A helical surface that mixes acidic, basic and oily side chains poses an awkward chemical problem. An antibody has to cover the hydrophobic parts while finding partners for the charges beside them, and a group that attracts one charge may repel its neighbor. The target here, a winged helix-turn-helix transcriptional regulator from the Terrabacteria group, presents such a surface. Every structure and outcome below is a prediction, and none rests on a binding measurement.

Target sequence: MPKRQDDVLSGVLNDVLADKIIEVIQNDPKITQVELVKILNIPYRSLQRKMDEMKDSGRIERIGGKRYGHWKINE

Starting antibody Fv: VH: QVQLVQSGAEVKKPGASVKVSCKASGYTFTSSSMNWVRQAPGQGLEWIGWISGNGGFTKYNEKFKGRVTMTRDTSISTAYMELSRLRSDDTAVYYCATDEPKNPFGFAYWGQGTLVTVSS VL: DIQMTQSPSSLSASVGDRVTITCKASQNVGNFFAWFQQKPGKAPKALIYSASNLASGVPSRFSGSGSGTDFTLTISSLQPEDFATYYCQQLNSYPLTFGQGTKLEIK

Structure prediction before any mutation:
Amino acid sequence: MPKRQDDVLSGVLNDVLADKIIEVIQNDPKITQVELVKILNIPYRSLQRKMDEMKDSGRIERIGGKRYGHWKINE
Amino acid sequence: QVQLVQSGAEVKKPGASVKVSCKASGYTFTSSSMNWVRQAPGQGLEWIGWISGNGGFTKYNEKFKGRVTMTRDTSISTAYMELSRLRSDDTAVYYCATDEPKNPFGFAYWGQGTLVTVSS
Amino acid sequence: DIQMTQSPSSLSASVGDRVTITCKASQNVGNFFAWFQQKPGKAPKALIYSASNLASGVPSRFSGSGSGTDFTLTISSLQPEDFATYYCQQLNSYPLTFGQGTKLEIK
Repeated sequence: MPKRQDDVLSGVLNDVLADKIIEVIQNDPKITQVELVKILNIPYRSLQRKMDEMKDSGRIERIGGKRYGHWKINE
Repeated sequence: QVQLVQSGAEVKKPGASVKVSCKASGYTFTSSSMNWVRQAPGQGLEWIGWISGNGGFTKYNEKFKGRVTMTRDTSISTAYMELSRLRSDDTAVYYCATDEPKNPFGFAYWGQGTLVTVSS
Repeated sequence: DIQMTQSPSSLSASVGDRVTITCKASQNVGNFFAWFQQKPGKAPKALIYSASNLASGVPSRFSGSGSGTDFTLTISSLQPEDFATYYCQQLNSYPLTFGQGTKLEIK
């Protein structure tokens, strides 16, 4: 994905961000990425990239569709 | 109005353990993480670790791993930090601090602190 | 560990002054960065989160700026209640780390 001007967190290693995403999802499994961006105060593309990494590593999983699904947290 | 009320001061001997409590009110206890931070006399702030609001995560500063345990009791909205095998350089004020749902990276509210003194 | 280095370690200023305190991170922390105020005998109080966002109830004379490794706290017109010690903190990487503090004293 090409980087955008609002992708200020590109290249930042953030162990803490992943754990905070997990905590927010545990509290609200149906939360949207738009809502997550507001809570976490990060650029949308940065959140997308981080969540894709977390999905690829198996830490989170999308259950059901984009609109009416929810996030599942895996060990 | 968020409040974090901590247990009272403790005096301990080297080798003992201490368990500090932090009772929360004014917010949904399970929706926010609890951090523990200490401050030795005349010194700066040192992060000890955090426990997630629902208890699914703990993360400890490696400096304390093996000696610290963080727990919580949701029935009384209370978080705990236990530090074992105490030594004199563990003398500090211990604080609990919580974030809030709209700012999970903020240490928005802090307890009043618990002085733990470790002396022979 | 990410080291957070504040400058200056202490300063004296008068009511009404514009005060600037800086904090440098040893690694890129993005905007995962906060400022706290601590008065003697009291717990720290949140001032700024996410590098530039004012915490609830904090007067607008406080502001934060910067990202990555270089961060600044500014008090635009110093008030008597602002004499305190100020700490920066990174929240990017474990362990979470604070700067050594900047003591702001009345001149």

Numbering runs sequentially along each chain, without an antibody numbering scheme. Antibody residues carry the label VH or VL, and unlabeled residues belong to the target.

One target helix displays hydrophobic Val16 and Leu17, charged Asp19, Lys20 and Glu23, and polar Gln26 and Asn27. Nearby, Ile39 and Leu40 end another helix and lead into a loop carrying Asn41 and Ile42. Each variant is built on the best design so far and compared with it.

## Variant 1: CDR-H2 and CDR-L3

The substitutions are VH Gly56→Glu / VL Tyr94→Leu. The glycine has no stable contact with the target, whereas the tyrosine lies against Asp15, Val16 and Asp19 and hydrogen-bonds to Asp19.

The calculation strongly disfavors the pair. The glutamate only grazes Gln26. The leucine packs against Val16 and bonds through its backbone to Asp15, but leaves Asp19 untouched. That loss is a plausible cause, although replacing a flexible glycine with an acid may also cost something.

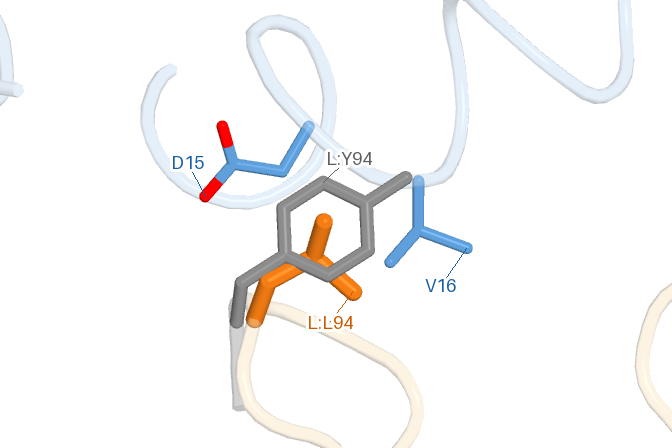
VL Tyr94→Leu beside target Asp15 and Val16, with the old binder laid onto the new pose; in close-ups the old side chain is gray, the new one orange and the target's residues blue. These views use one predicted model apiece and draw its polar contacts as dashes; the discussion ignores those that don't recur across predictions.

## Variant 2: CDR-H2 and CDR-L2

In VH Lys59→Asn / VL Asn53→Tyr, the original lysine forms a salt bridge with Asp19, and the original asparagine just reaches Asn41.

The prediction hardly moves, so the starting design stays. The salt bridge disappears, as does the packing of VH Phe57 on Asp19, and the new tyrosine only brushes Asn41. The bridge may be worth little, perhaps because Asp19 has other partners, unless the tyrosine masks its loss.

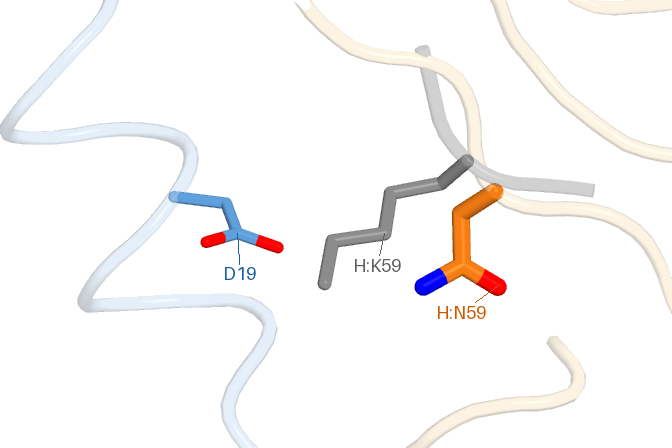
VH Lys59→Asn, shown with target Asp19.

## Variant 3: CDR-H2 and CDR-H3

This variant carries VH Gly53→Asp / VH Phe105→Ser. The glycine's backbone hydrogen-bonds to Glu23, and the phenylalanine sits among Val16, Leu17, Lys20 and Leu40.

It is a far poorer predicted binder, and the model cannot place it on the target with confidence. Either change could be responsible: serine is too small and polar to cover a hydrophobic patch, and aspartate would bring a negative charge toward Glu23.

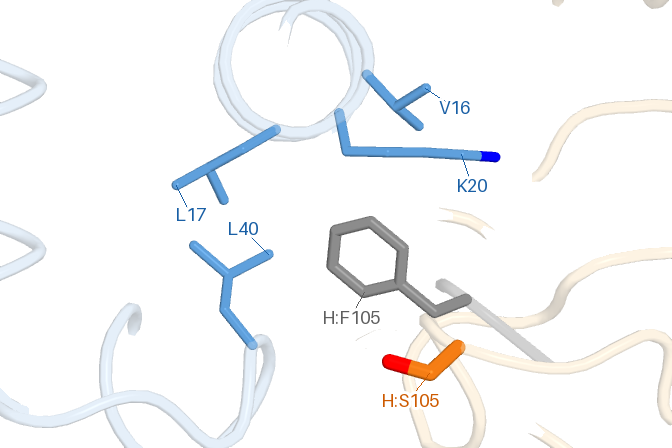
VH Phe105→Ser with target Val16, Leu17, Lys20 and Leu40, the variant laid onto the earlier design's pose.

## Variant 4: CDR-H3

VH Phe105→Trp enlarges the ring that rests on Val16, Leu17, Lys20 and Leu40.

The two designs come out level in the prediction, and phenylalanine stays. Tryptophan packs against Val16, Leu17, Lys20 and Ile42 and hydrogen-bonds to the backbone of Leu40. VH Pro104 gains packing and VH Asn54 bonds to Asn27, but VH Ser31 and VH Ser33 lose their hydrogen bonds. The patch seems to accept a larger aromatic group, with gains and losses roughly canceling.

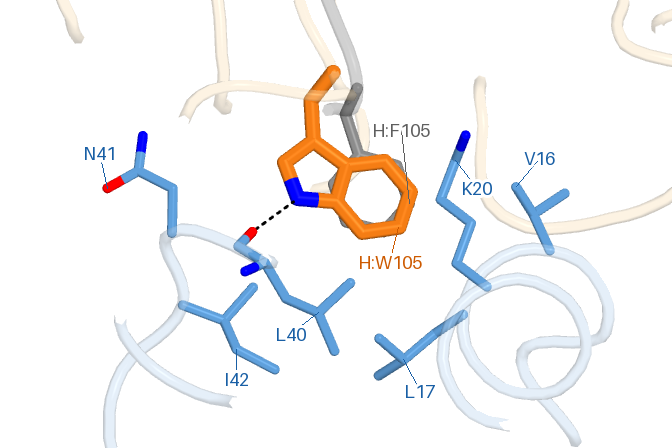
VH Phe105→Trp among target Val16, Leu17, Lys20, Leu40, Asn41 and Ile42, with the old binder laid onto the new pose.

## Variant 5: CDR-L1

VL Asn31→Lys replaces a residue that hydrogen-bonds to the backbone of Asn41.

The calculation is indifferent, and the substitution is not kept. Lysine finds no lasting partner, so the original bond probably adds little. Exposed hydrogen bonds often do, because water can take their place.

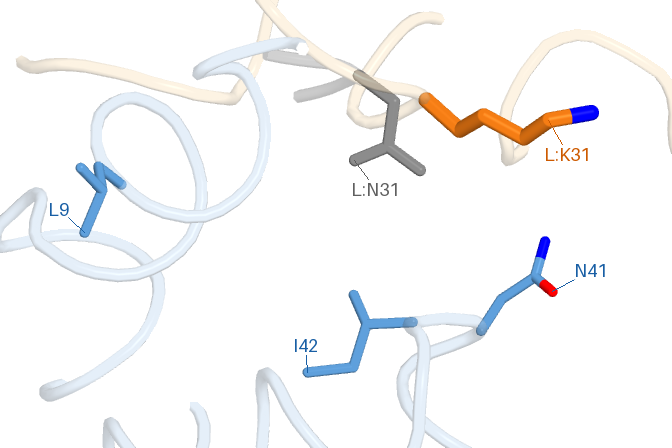
VL Asn31→Lys, shown with target Leu9, Asn41 and Ile42.

## Variant 6: CDR-L3

The single substitution is VL Asn92→Asp. The asparagine packs against Asn14 and hydrogen-bonds both to it and to the backbone of Leu13.

The modelled interface neither improves nor deteriorates appreciably, and asparagine remains. Aspartate gives up those bonds and only skims Asp15 and Val16, while VL Tyr94 picks up contact with Asn14. This edge of the site appears able to rearrange at little cost.

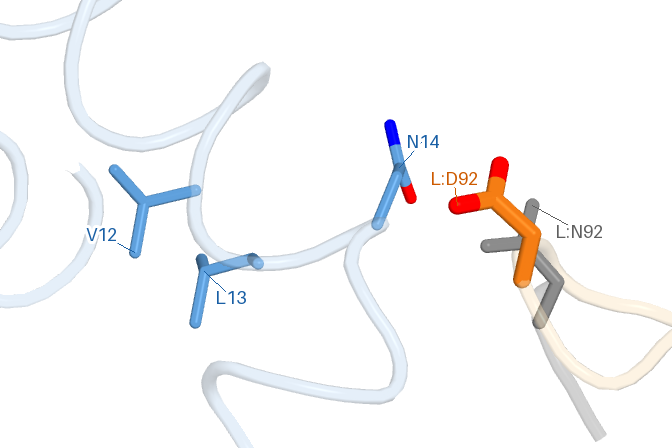
VL Asn92→Asp, shown with target Val12, Leu13 and Asn14.

## Variant 7: CDR-H2 and CDR-L2

Here the substitutions are VH Phe57→Arg / VL Asn53→Lys. The phenylalanine leans on Asp19, and the asparagine makes only glancing contact with Asn41.

The pair comes out ahead in the prediction and becomes the best design so far. Arginine lies against Ile22 and hydrogen-bonds to Q26's side of the helix at Gln26, while lysine both packs against Asn41 and bonds to it. Nearby bonds reshuffle: VH Thr30 and VH Asn54 now engage Asn27, and VH Ser33 adds a bond to Glu23. In exchange, VH Ser31 releases Asn27, VH Ser33 releases Lys20, and VH Asn54 no longer bonds to Gln26.

Both new side chains offer a long hydrocarbon stem and a hydrogen-donating tip, which probably suits these amide-bearing edges. Neither forms a salt bridge, and the credit cannot be divided between them.

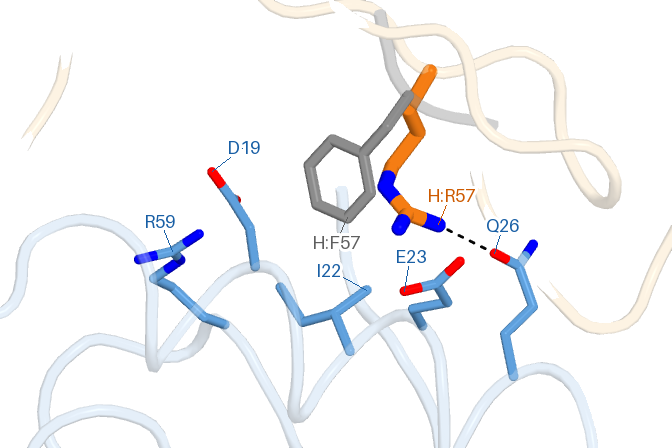
VH Phe57→Arg, shown with target Asp19, Ile22, Glu23, Gln26 and Arg59.

## Variant 8: CDR-H1 and CDR-L1

VH Ser33→Asp / VL Gly30→Ser alters a serine that bonds to Glu23 through both side chain and backbone, and a glycine with no regular target contact.

By the model, this variant is much less likely to bind. Aspartate makes a salt bridge with Lys20 but sits close to Glu23, and the bond from VH Thr30 to Asn27 and the packing of VH Asn54 on Gln26 vanish. With VH Asp99 already near Glu23, crowding of negative charges is a likely explanation. The new VL serine stays clear of the target, though an effect on its loop cannot be excluded.

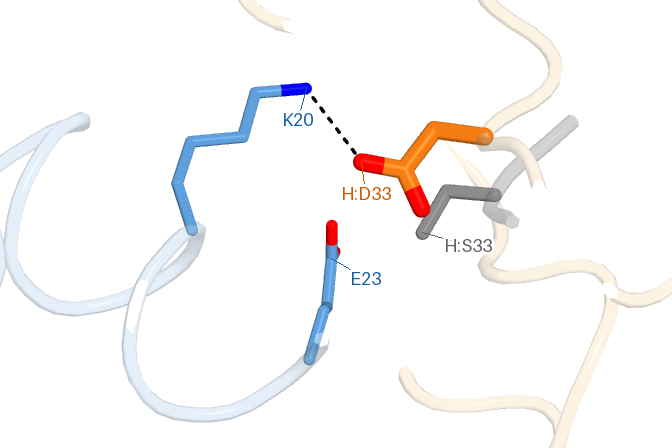
VH Ser33→Asp, shown with target Lys20 and Glu23.

## Variant 9: CDR-L3

VL Leu91→Phe / VL Tyr94→Met changes one loop in two places. The leucine lightly touches Asn14 and Val16, and the tyrosine spans Asp15, Val16 and Asp19.

The pair falls far behind in the prediction, with no reliable binding arrangement. Methionine has neither the tyrosine's flat ring nor its hydroxyl for Asp19, and phenylalanine may crowd the loop.

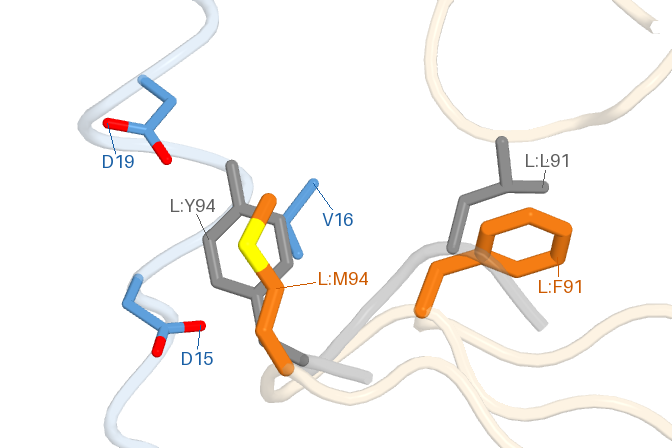
VL Tyr94→Met and VL Leu91→Phe, shown with target Asp15, Val16 and Asp19.

## Variant 10: CDR-H3 and CDR-L3

The substitutions are VH Pro104→Ala / VL Tyr94→Phe. The proline packs against Lys20 and Ile39, and its backbone bonds to Lys20. The tyrosine covers Asp15, Val16 and Asp19, with a hydrogen bond to the last.

This is a much poorer predicted binder, for which the model settles on no trustworthy complex. Phenylalanine keeps the ring and drops the hydroxyl, so the bond to Asp19 may matter. Alanine could also loosen CDR-H3, however, and the two effects cannot be separated.

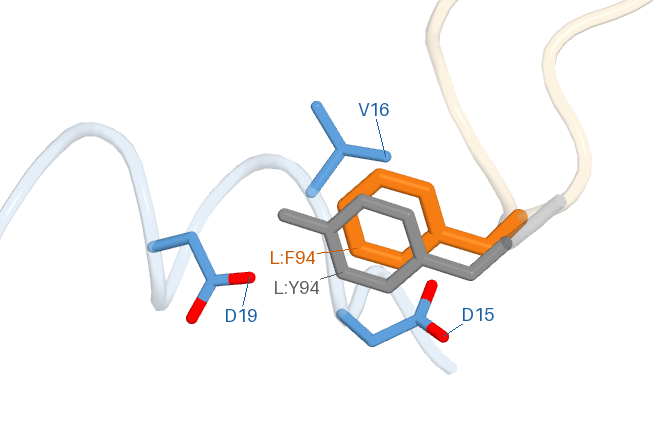
VL Tyr94→Phe, shown with target Asp15, Val16 and Asp19.

## Variant 11: CDR-L3

VL Tyr94→Gln, on its own, replaces the aromatic residue that packs along Asp15, Val16 and Asp19 and bonds to Asp19.

The modelled interface deteriorates sharply. Glutamine still hydrogen-bonds to Asp19 and adds a backbone bond to Asp15, but the packing is gone, and several VH contacts shift along the helix. A hydrogen bond alone is evidently not enough. Together with the leucine, methionine and phenylalanine variants, this suggests that the position needs ring and hydroxyl together, although only glutamine is tested in isolation.

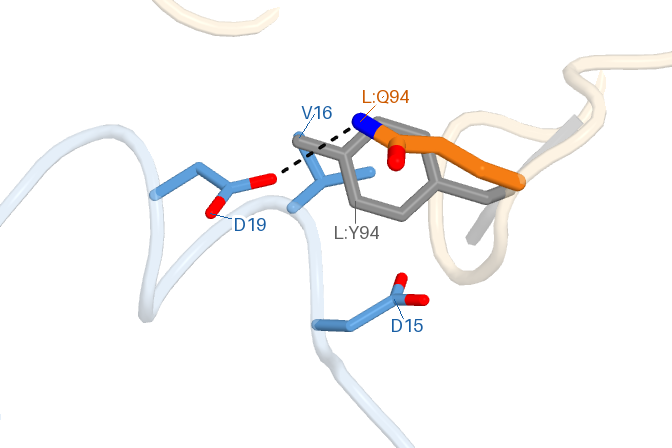
VL Tyr94→Gln, shown with target Asp15, Val16 and Asp19.

## Variant 12: CDR-H3 and CDR-L2

VH Pro104→Arg / VL Ser50→Arg replaces the proline that contacts Lys20 and Ile39 and a serine that hydrogen-bonds to Asn41.

The calculation shows no real preference, and neither arginine is adopted. The VH arginine forms a salt bridge with Glu23 and packs against Leu40, while the VL arginine bonds to the backbone of Asn41. New contacts seem merely to replace old ones. Proline is thus not indispensable here, at least when its replacement makes contacts of its own.

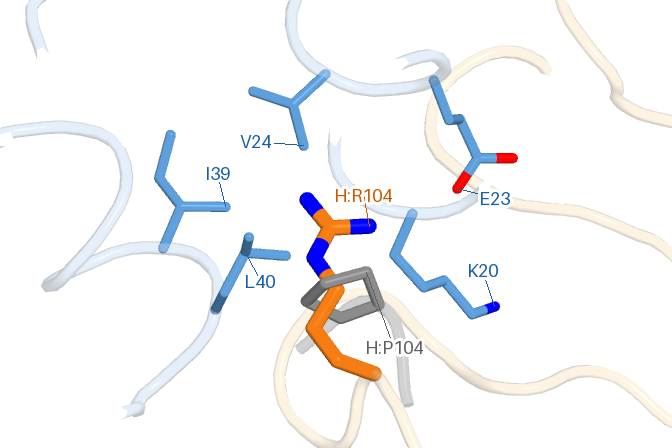
VH Pro104→Arg, shown with target Lys20, Glu23, Val24, Ile39 and Leu40.

## Variant 13: CDR-H3

VH Gly106→Leu adds a side chain next to VH Phe105, at a position with no stable target contact.

The calculation favors it, making this the best design so far. Leucine has no stable target contact either, but VH Ser31 regains its backbone bond to Asn27, and VL Ser50 packs against Asn41. Direct contacts do not explain the gain. Leucine may restrict the loop's motion or support it from behind.

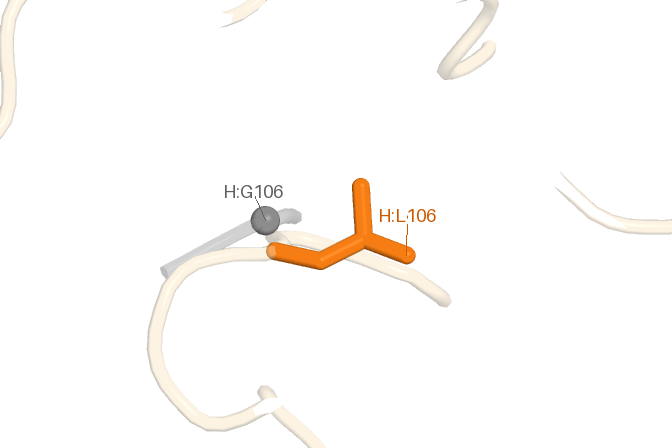
VH Gly106→Leu, with no target residue close enough to be drawn.

## Variant 14: CDR-L3

VL Leu91→Phe now appears alone, at a position that only grazes Val16.

The variant comes out behind in the prediction. Phenylalanine gets no better hold on Val16, while VL Tyr94 stops packing against Asp19 and VL Ser50 against Asn41. The bulkier ring probably disturbs its neighbors within the antibody.

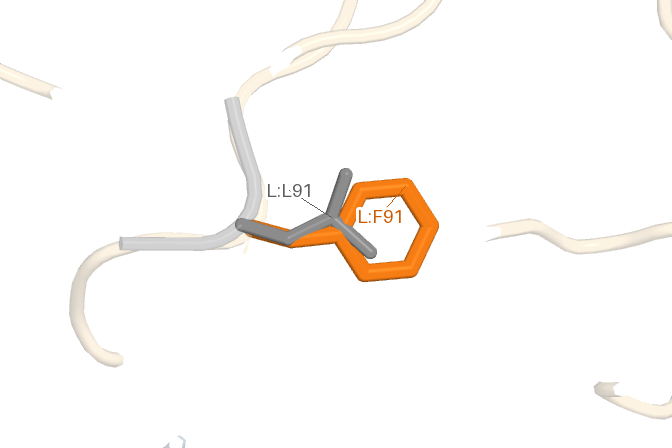
VL Leu91→Phe, with no target residue close enough to be drawn.

## Variant 15: CDR-H3 and CDR-L3

In VH Pro101→Thr / VL Ser93→Lys, both original residues are marginal to the interface: the proline brushes Val24 and Ile39, and the serine Val16.

The result is less likely to bind, by the model. Threonine scarcely reaches Ile39. Lysine packs against Leu13 and Asp15, and VL Phe32 against Leu9, but VH Arg57 loses its bond to Gln26 and VL Tyr94 its packing on Asp19. Either substitution might shift the antibody, trading useful contacts for less useful ones.

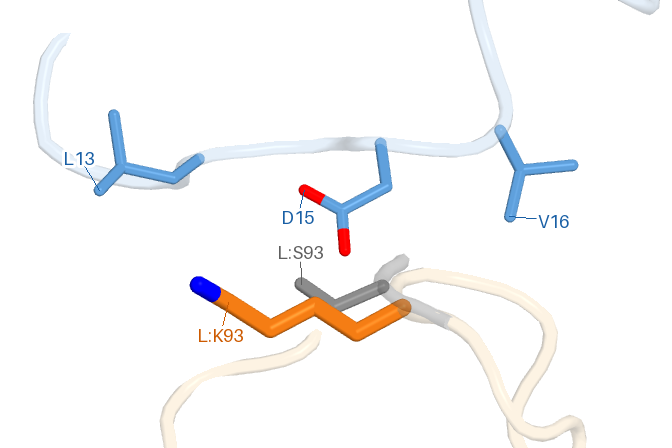
VL Ser93→Lys, shown with target Leu13, Asp15 and Val16.

## Variant 16: CDR-L3

VL Leu91→Tyr puts a hydroxyl-bearing ring in place of the leucine that skims Val16.

The modelled interface deteriorates, and leucine stays. Tyrosine makes the same faint contact, so target contacts offer no explanation. Since phenylalanine is disfavored too, aromatic bulk probably fits poorly here.

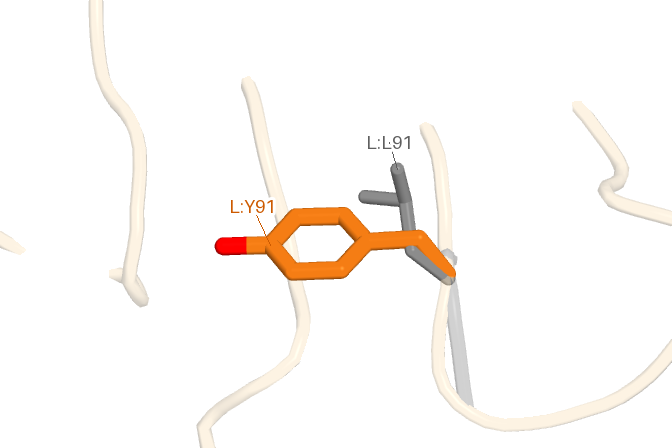
VL Leu91→Tyr, with the old binder laid onto the new pose and no target residue close enough to be drawn.

## What the target asks of a binder

The best design overall carries VH Phe57→Arg / VH Gly106→Leu / VL Asn53→Lys. It is a far better predicted binder than the starting antibody, though the model has only moderate confidence in its interface.

Final sequence: VH: QVQLVQSGAEVKKPGASVKVSCKASGYTFTSSSMNWVRQAPGQGLEWIGWISGNGGRTKYNEKFKGRVTMTRDTSISTAYMELSRLRSDDTAVYYCATDEPKNPFLFAYWGQGTLVTVSS VL: DIQMTQSPSSLSASVGDRVTITCKASQNVGNFFAWFQQKPGKAPKALIYSASKLASGVPSRFSGSGSGTDFTLTISSLQPEDFATYYCQQLNSYPLTFGQGTKLEIK

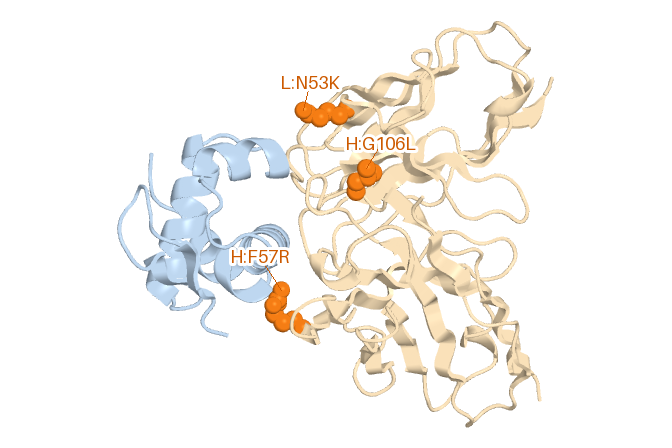
The whole final complex, with the target pale blue, the binder pale orange and the side chains that differ from the start as orange spheres.

The predictions favor an interface built around two aromatic residues. VL Tyr94 has the clearest support, laying its ring along Asp15, Val16 and Asp19 while bonding to Asp19. At VH position 105, either phenylalanine or tryptophan can cover the patch around Val16, Leu17 and Lys20.

Toward Glu23, the calculation prefers designs with small neutral residues, VH Ser33 and VH Gly53, while VH Asp99 pairs with Lys20. At the edges it favors long hydrogen-bond donors, introduced together: VH Arg57 for Ile22 and Gln26, and VL Lys53 for Asn41. Away from direct contact, it prefers leucine at both VH position 106 and VL position 91. The contacts of VH Lys59, VL Asn31 and VL Asn92 appear more negotiable.

The predictions argue against replacing VL Tyr94 or putting an aromatic ring at VL position 91. On the weaker evidence of paired substitutions, they also discourage extra acids near Glu23 and a small polar residue at VH position 105. A new salt bridge or hydrogen bond is no guarantee of better predicted binding if it displaces contacts that already fit.